# Side-chain changes in a minibinder against a *Sulfobacillus* DUF488 protein

The binder covered an arginine-rich surface of a DUF488 domain-containing protein from *Sulfobacillus*, formed by a short stretch of helix, a strand residue and several loops. The design was a minibinder of 67 residues that met this surface with two helices. All structures and outcomes described here were computed, not measured, and each design was judged on its predicted interface.

Target sequence: MIIDIYQGRLLDPSPEPKVRRILVDRLWPRGIAKNHPAIHQWMPDVAPSAALRQWYHQNRAEYAIFRDRYRRELADNPAWEILRQIAETTPIMLLTYSRNLEASHVPILRASLNEALTQR

Starting binder sequence: SSKEEKDLREMIKAIKDFPEIPRDLKEAIANGAPKSEIEQLRLELIDSKYKLINDFGLTEFVEEVLQ

The binder's first helix faced target R9, R30, Y97 and R99. Its second ran past target L27 and R30, along the helical residues A50, R53, Q54, H57 and Q58, and on to R99. Each variant was compared with the parent sequence, the best design up to that point. Every change named below is in the binder.

## E10Y + D47Q

E10Y + D47Q scored far below the parent sequence. E10 had formed salt bridges with target R9 and R99, while D47 had paired with target R53 and hydrogen-bonded to H57. The variant could not be placed reliably on the target, plausibly because neutral side chains had replaced charged anchors on both helices.

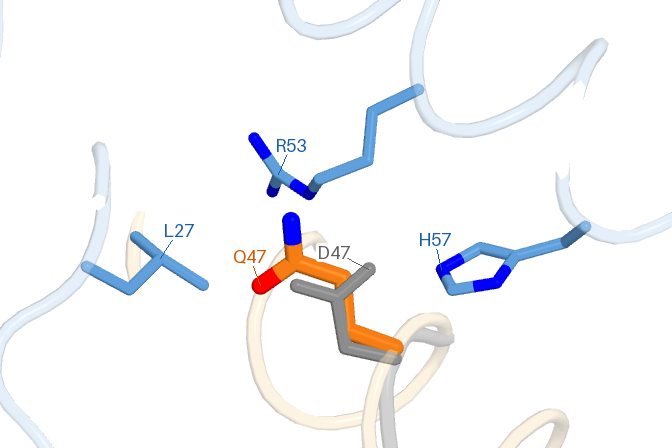
D47Q near target L27, R53 and H57, with the variant laid onto the parent's pose (old side chain gray, new orange, target residues blue). The close-ups each come from a single predicted structure, whose polar contacts are dashed; only those that persist from model to model count as bonds in the text.

## E44Q + F56W

The calculation disfavored E44Q + F56W. Q44 still lay against target R30, but a hydrogen bond replaced the salt bridge, as expected when a carboxylate becomes an amide. W56 rested on target R99 as phenylalanine had. Binder N54 gained contact with target R60, whereas K13 lost its hydrogen bonds to Y97 and the R30 backbone, and D17 left R30. The cost may therefore have extended beyond the lost charge.

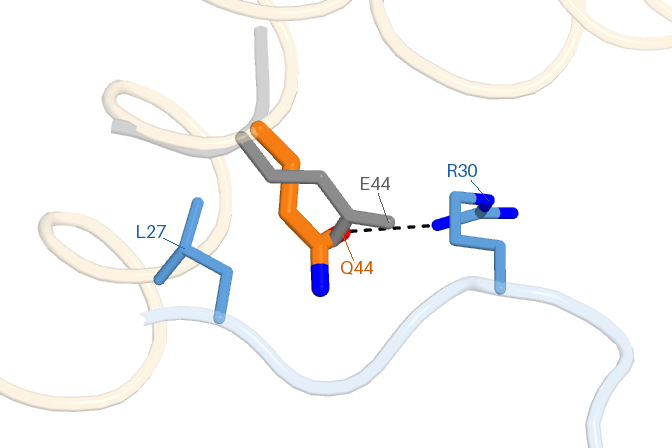
E44Q with target L27 and R30.

## D47Q + F56L

D47Q + F56L was a much poorer predicted binder. The design adopted a different pose, in which Q47 touched target I82 instead of R53 and H57, and L56 found no stable replacement for the contact with R99. Both variants containing D47Q had lost the original placement, suggesting a role for the aspartate, although each carried a second change.

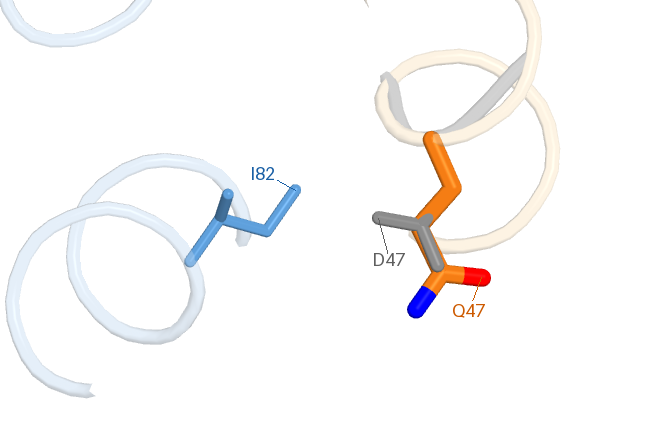
D47Q near target I82, with the old binder laid onto the new pose.

## E10W + K13L

E10W + K13L fell well below the parent sequence. W10 leaned on target Y97 in place of the salt bridges to R9 and R99. L13, with no side-chain donor, only grazed Y97, where lysine had hydrogen-bonded to that residue and to the R30 backbone. Binder D7 picked up a salt bridge with R9, but hydrophobic bulk appeared a poor substitute for this polar network.

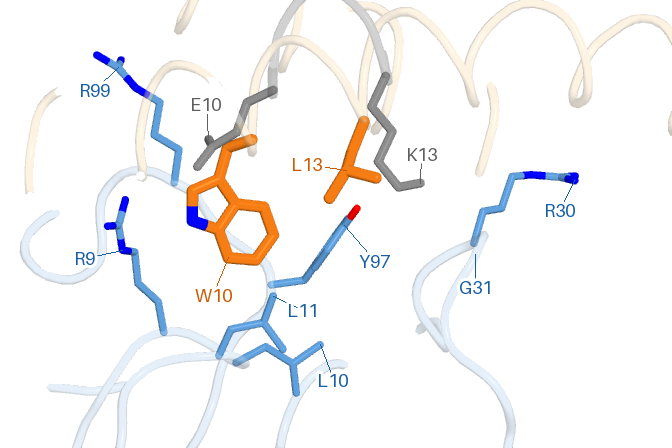
E10W + K13L among target R9, R30, Y97, R99 and their neighbors.

## L43D + D47Y

L43D + D47Y was strongly disfavored, and no dependable binding mode emerged. L43 had sat against target L27 and A50, with D47 engaging R53 and H57 one turn along. The changes in effect moved the carboxylate back a turn and put a large ring in its place, which may have disrupted both the pairing and the fit.

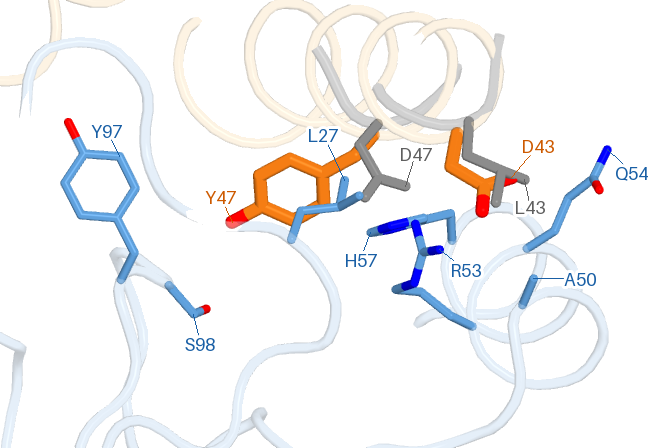
L43D + D47Y near target L27, A50, R53, Q54 and H57.

## D7Q + D17H

The calculation placed D7Q + D17H far below the parent sequence. D7 had formed a salt bridge with target R99, and D17 had lain against target R30. The predicted complex was too uncertain to yield new contacts, but removing acids from beside these arginines would be expected to reduce electrostatic attraction.

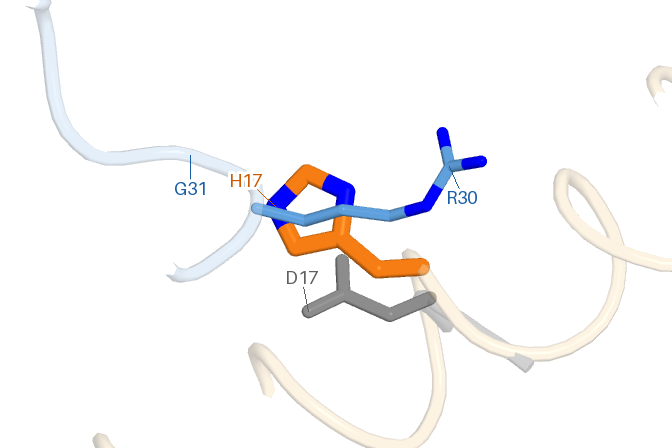
D17H near target R30 and G31.

## E20N + I46L

E20N + I46L was a poorer predicted binder. The shorter, neutral N20 scarcely reached target R30, with which glutamate had formed a salt bridge. L46 kept the contact that isoleucine had made with target Q54. The lost ion pair was thus the likelier cause, though it was not tested alone.

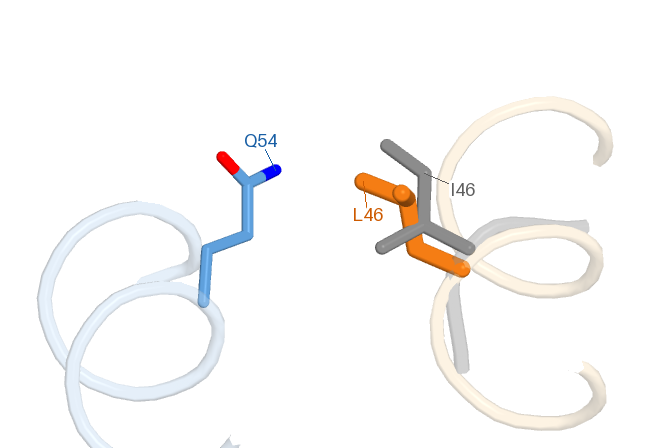
I46L beside target Q54.

## D17E + E44D

D17E + E44D scored much lower than the parent sequence and had no trustworthy pose. Both original residues had touched target R30, E44 through a salt bridge. Since the changes preserved charge while lengthening one side chain and shortening the other, the result suggested that the position of each carboxylate around R30 also mattered.

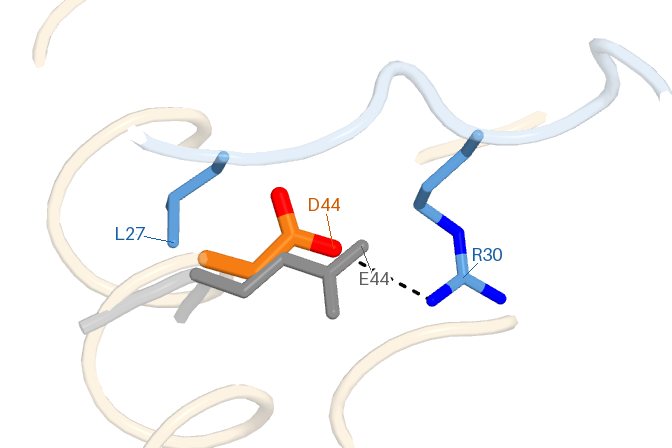
E44D near target L27 and R30.

## F18L + L43E

F18L + L43E scored above the parent sequence and replaced it. Position 18 made no lasting target contact with either residue. E43 kept leucine's contact with target A50 and added a salt bridge to R53, beside that of D47. Elsewhere, binder N54 met target R60 and the D55 backbone hydrogen-bonded to R99, while Y50 lost its hydrogen bond to Q58.

Glutamate plausibly suited the site by combining a nonpolar stem with a charged tip, although F18L may have contributed. The earlier L43D had offered less reach and had come with the loss of D47.

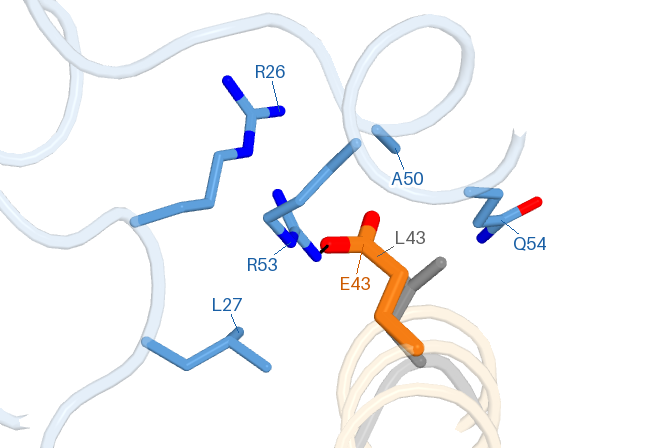
L43E with target R26, L27, A50, R53 and Q54.

## Y50A + N54D

Y50A + N54D was heavily disfavored. The tyrosine ring had covered target H57 and Q58, whereas alanine reached only H57. D54 gained a salt bridge to target R60 but gave up the asparagine's hydrogen bond to the H57 backbone. An added ion pair apparently could not make up for these losses.

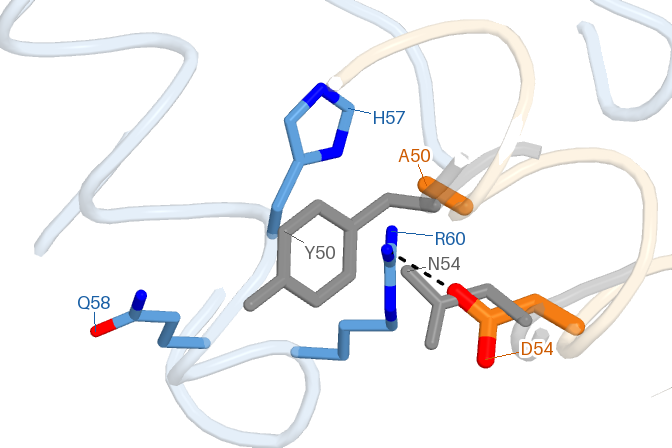
Y50A + N54D with target H57, Q58 and R60.

## E20F + E44L

E20F + E44L proved a far poorer predicted binder, with no reliable placement on the target. Both glutamates had formed salt bridges with target R30, and E44 had also touched L27. Hydrophobic side chains can lie along an arginine but cannot balance its charge, which probably explained the result.

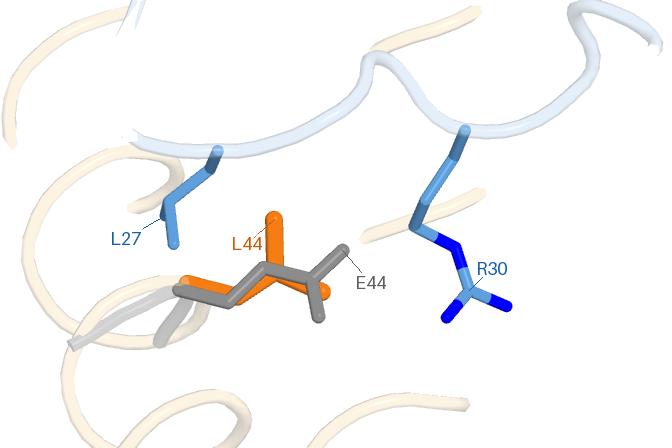
E44L near target L27 and R30.

## D7E + E43R

D7E + E43R scored far beneath the parent sequence, and its pose was uncertain. E43R put a positive charge where glutamate had paired with target R53, making repulsion a likely cause. D7E kept its charge, but the extra length may have disturbed the salt bridge with target R99.

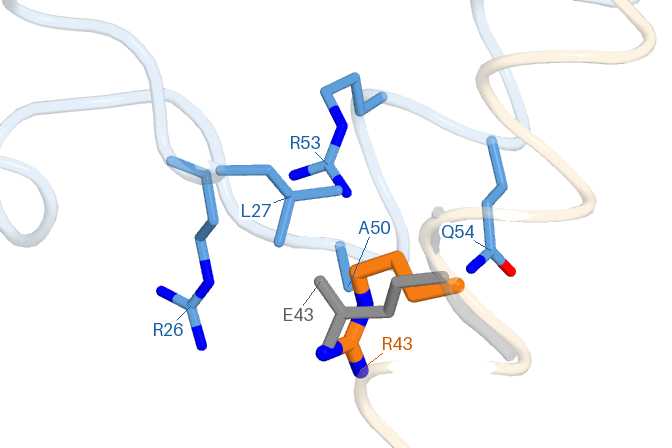
E43R near target L27, A50, R53 and Q54, with the variant laid onto the parent's pose.

## P19L + P22V

The calculation favored P19L + P22V, which became the parent sequence. Neither position held a steady contact with the target before or after. Binder E44 no longer packed against target R30, and the D55 backbone lost its hydrogen bond to R99, so the contacts did not explain the gain. Proline lacks the backbone NH used in helical hydrogen bonding, and its removal may have made the first helix more regular.

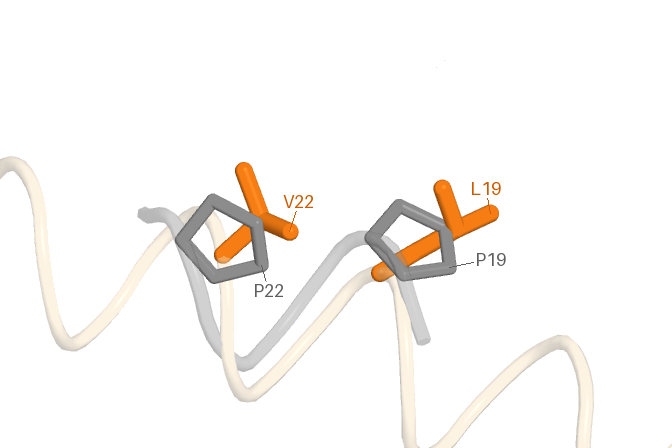
P19L + P22V, with no target residue close enough to be drawn.

## K13R + F56T

K13R + F56T was a considerably poorer predicted binder. Despite retaining the charge, R13 only brushed target Y97 and did not reproduce lysine's hydrogen bonds to Y97 and the R30 backbone. The small T56 lost contact with target R99, and binder N54 released the H57 backbone. New links from binder Y50 to target Q58 and from D55 to R99 did not compensate. Lysine's compact tip and phenylalanine's broad ring may both have mattered.

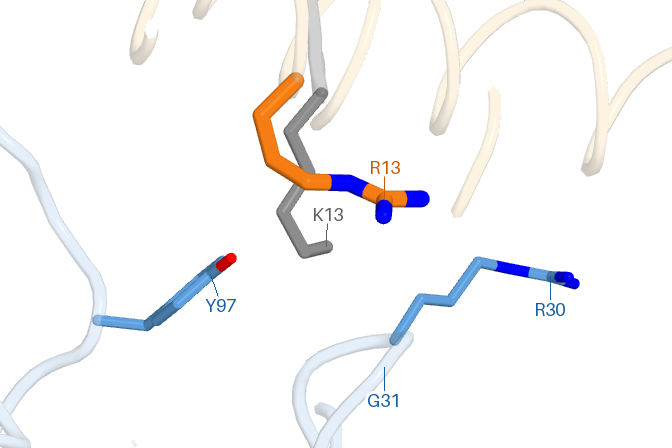
K13R with target R30, G31 and Y97.

## K6E + Q40H

K6E + Q40H was a better predicted binder and was carried forward. K6 had placed a positive charge close to target R9; E6 removed it without making a stable contact of its own. H40, like glutamine, only skimmed target L27. Binder E10 gained packing against target R99, while D17 left R30. Relief of repulsion was a reasonable explanation, although Q40H could not be excluded.

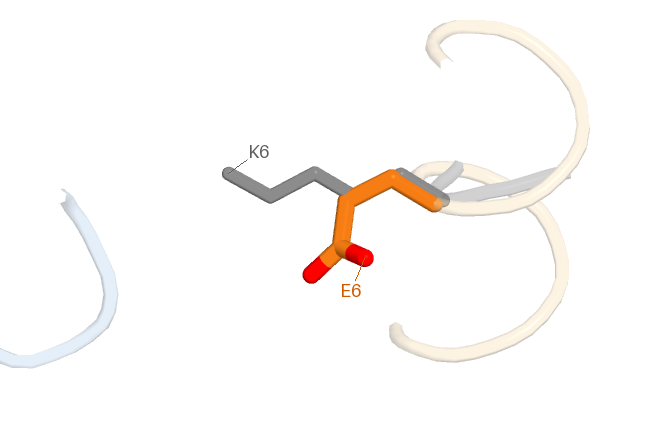
K6E, with no target residue near enough to be shown.

## E10K + K51I

The calculation strongly disfavored E10K + K51I. K10 lost the salt bridges to target R9 and R99 and made only marginal contact with target D12. I51 gave up the slight contact that lysine had made with target Y97 and R99. Charge reversal between the arginines was the more probable cause, consistent with the earlier tyrosine and tryptophan variants, which also lacked this acid.

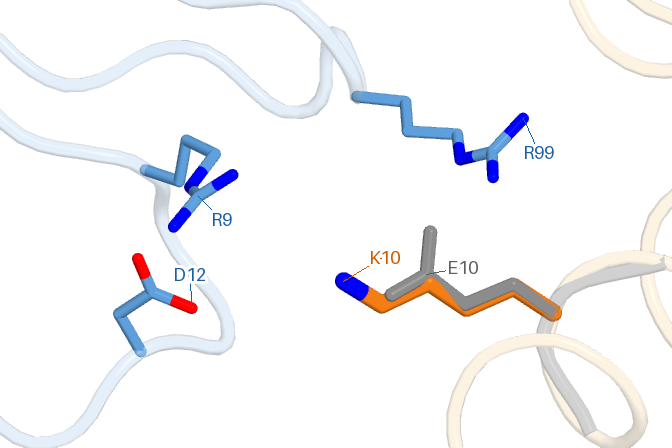
E10K with target R9, D12 and R99.

## E20Q + Y50V

E20Q + Y50V scored well below the parent sequence. Q20 matched glutamate in length but hardly touched target R30, suggesting that charge had held it there. V50, like alanine before it, reached target H57 but not Q58. Binder N54 also lost its hydrogen bond to the H57 backbone, and E10 its packing against R99.

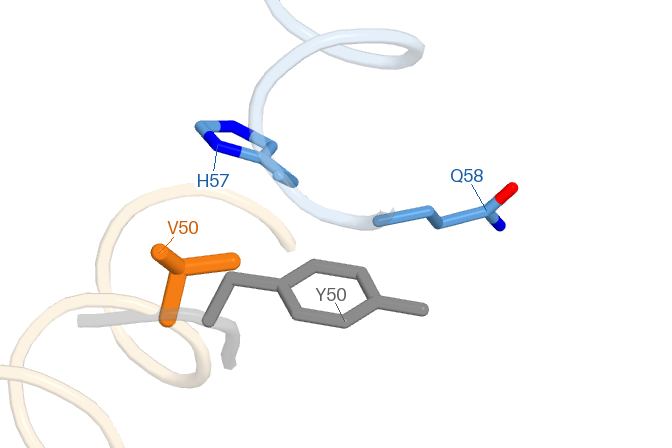
Y50V beside target H57 and Q58.

## I21T + D55Y

I21T + D55Y was a much poorer predicted binder. T21 exchanged nonpolar contact with target R30 for a hydrogen bond. Y55 stayed against target R99, reached N100 and hydrogen-bonded to R60. Binder D17 returned to R30, while E10 lost its packing against R99. These contacts did not readily explain so large a drop, though the loss of negative charge near R99 may have contributed.

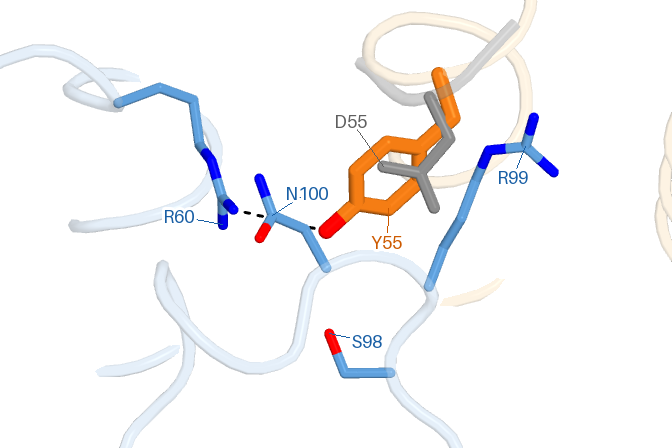
D55Y with target R60, S98, R99 and N100.

## The resulting design and the target's preferences

The best design combined F18L + L43E, P19L + P22V and K6E + Q40H. It scored far above the starting sequence, and its interface was predicted with confidence.

Final binder sequence: SSKEEEDLREMIKAIKDLLEIVRDLKEAIANGAPKSEIEHLREELIDSKYKLINDFGLTEFVEEVLQ

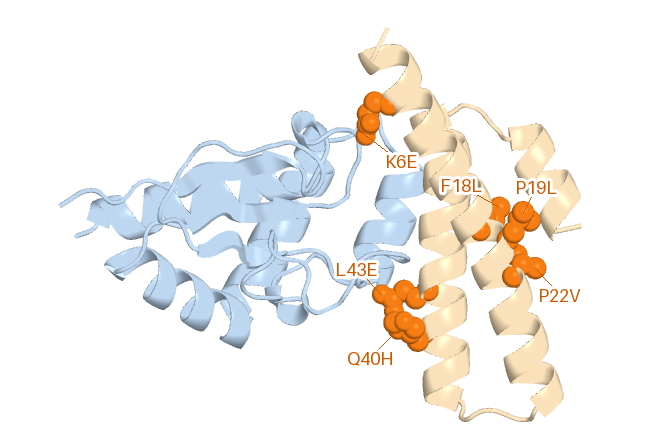
The final complex, with the target pale blue, the binder pale orange and side chains that differ from the start as orange spheres.

Because changes came in pairs, the preferences of individual positions remained inferences. The predictions chiefly favored well-placed acids against the target's arginines: binder D7 at R99, E10 between R9 and R99, E20, D24 and E44 around R30, and E43 and D47 at R53, with D47 also hydrogen-bonding to H57. D24 was never varied.

Around these charges, the favored designs kept lysine at binder position 13 to donate hydrogen bonds to target Y97 and the R30 backbone, and asparagine at 54 for the H57 backbone. Aliphatic I21 and I46 rested on target R30 and Q54, aromatic Y50 spanned H57 and Q58, and F56 lay with D55 against R99. The calculation also favored a first helix without prolines at 19 and 22.

The predictions argued against neutralizing or reversing the salt-bridging acids, shrinking the aromatic residues, and placing positive charge close to target R9 or R53. Even variants that preserved charge while altering side-chain shape were disfavored, so this surface appeared to require the right reach as well as the right charge.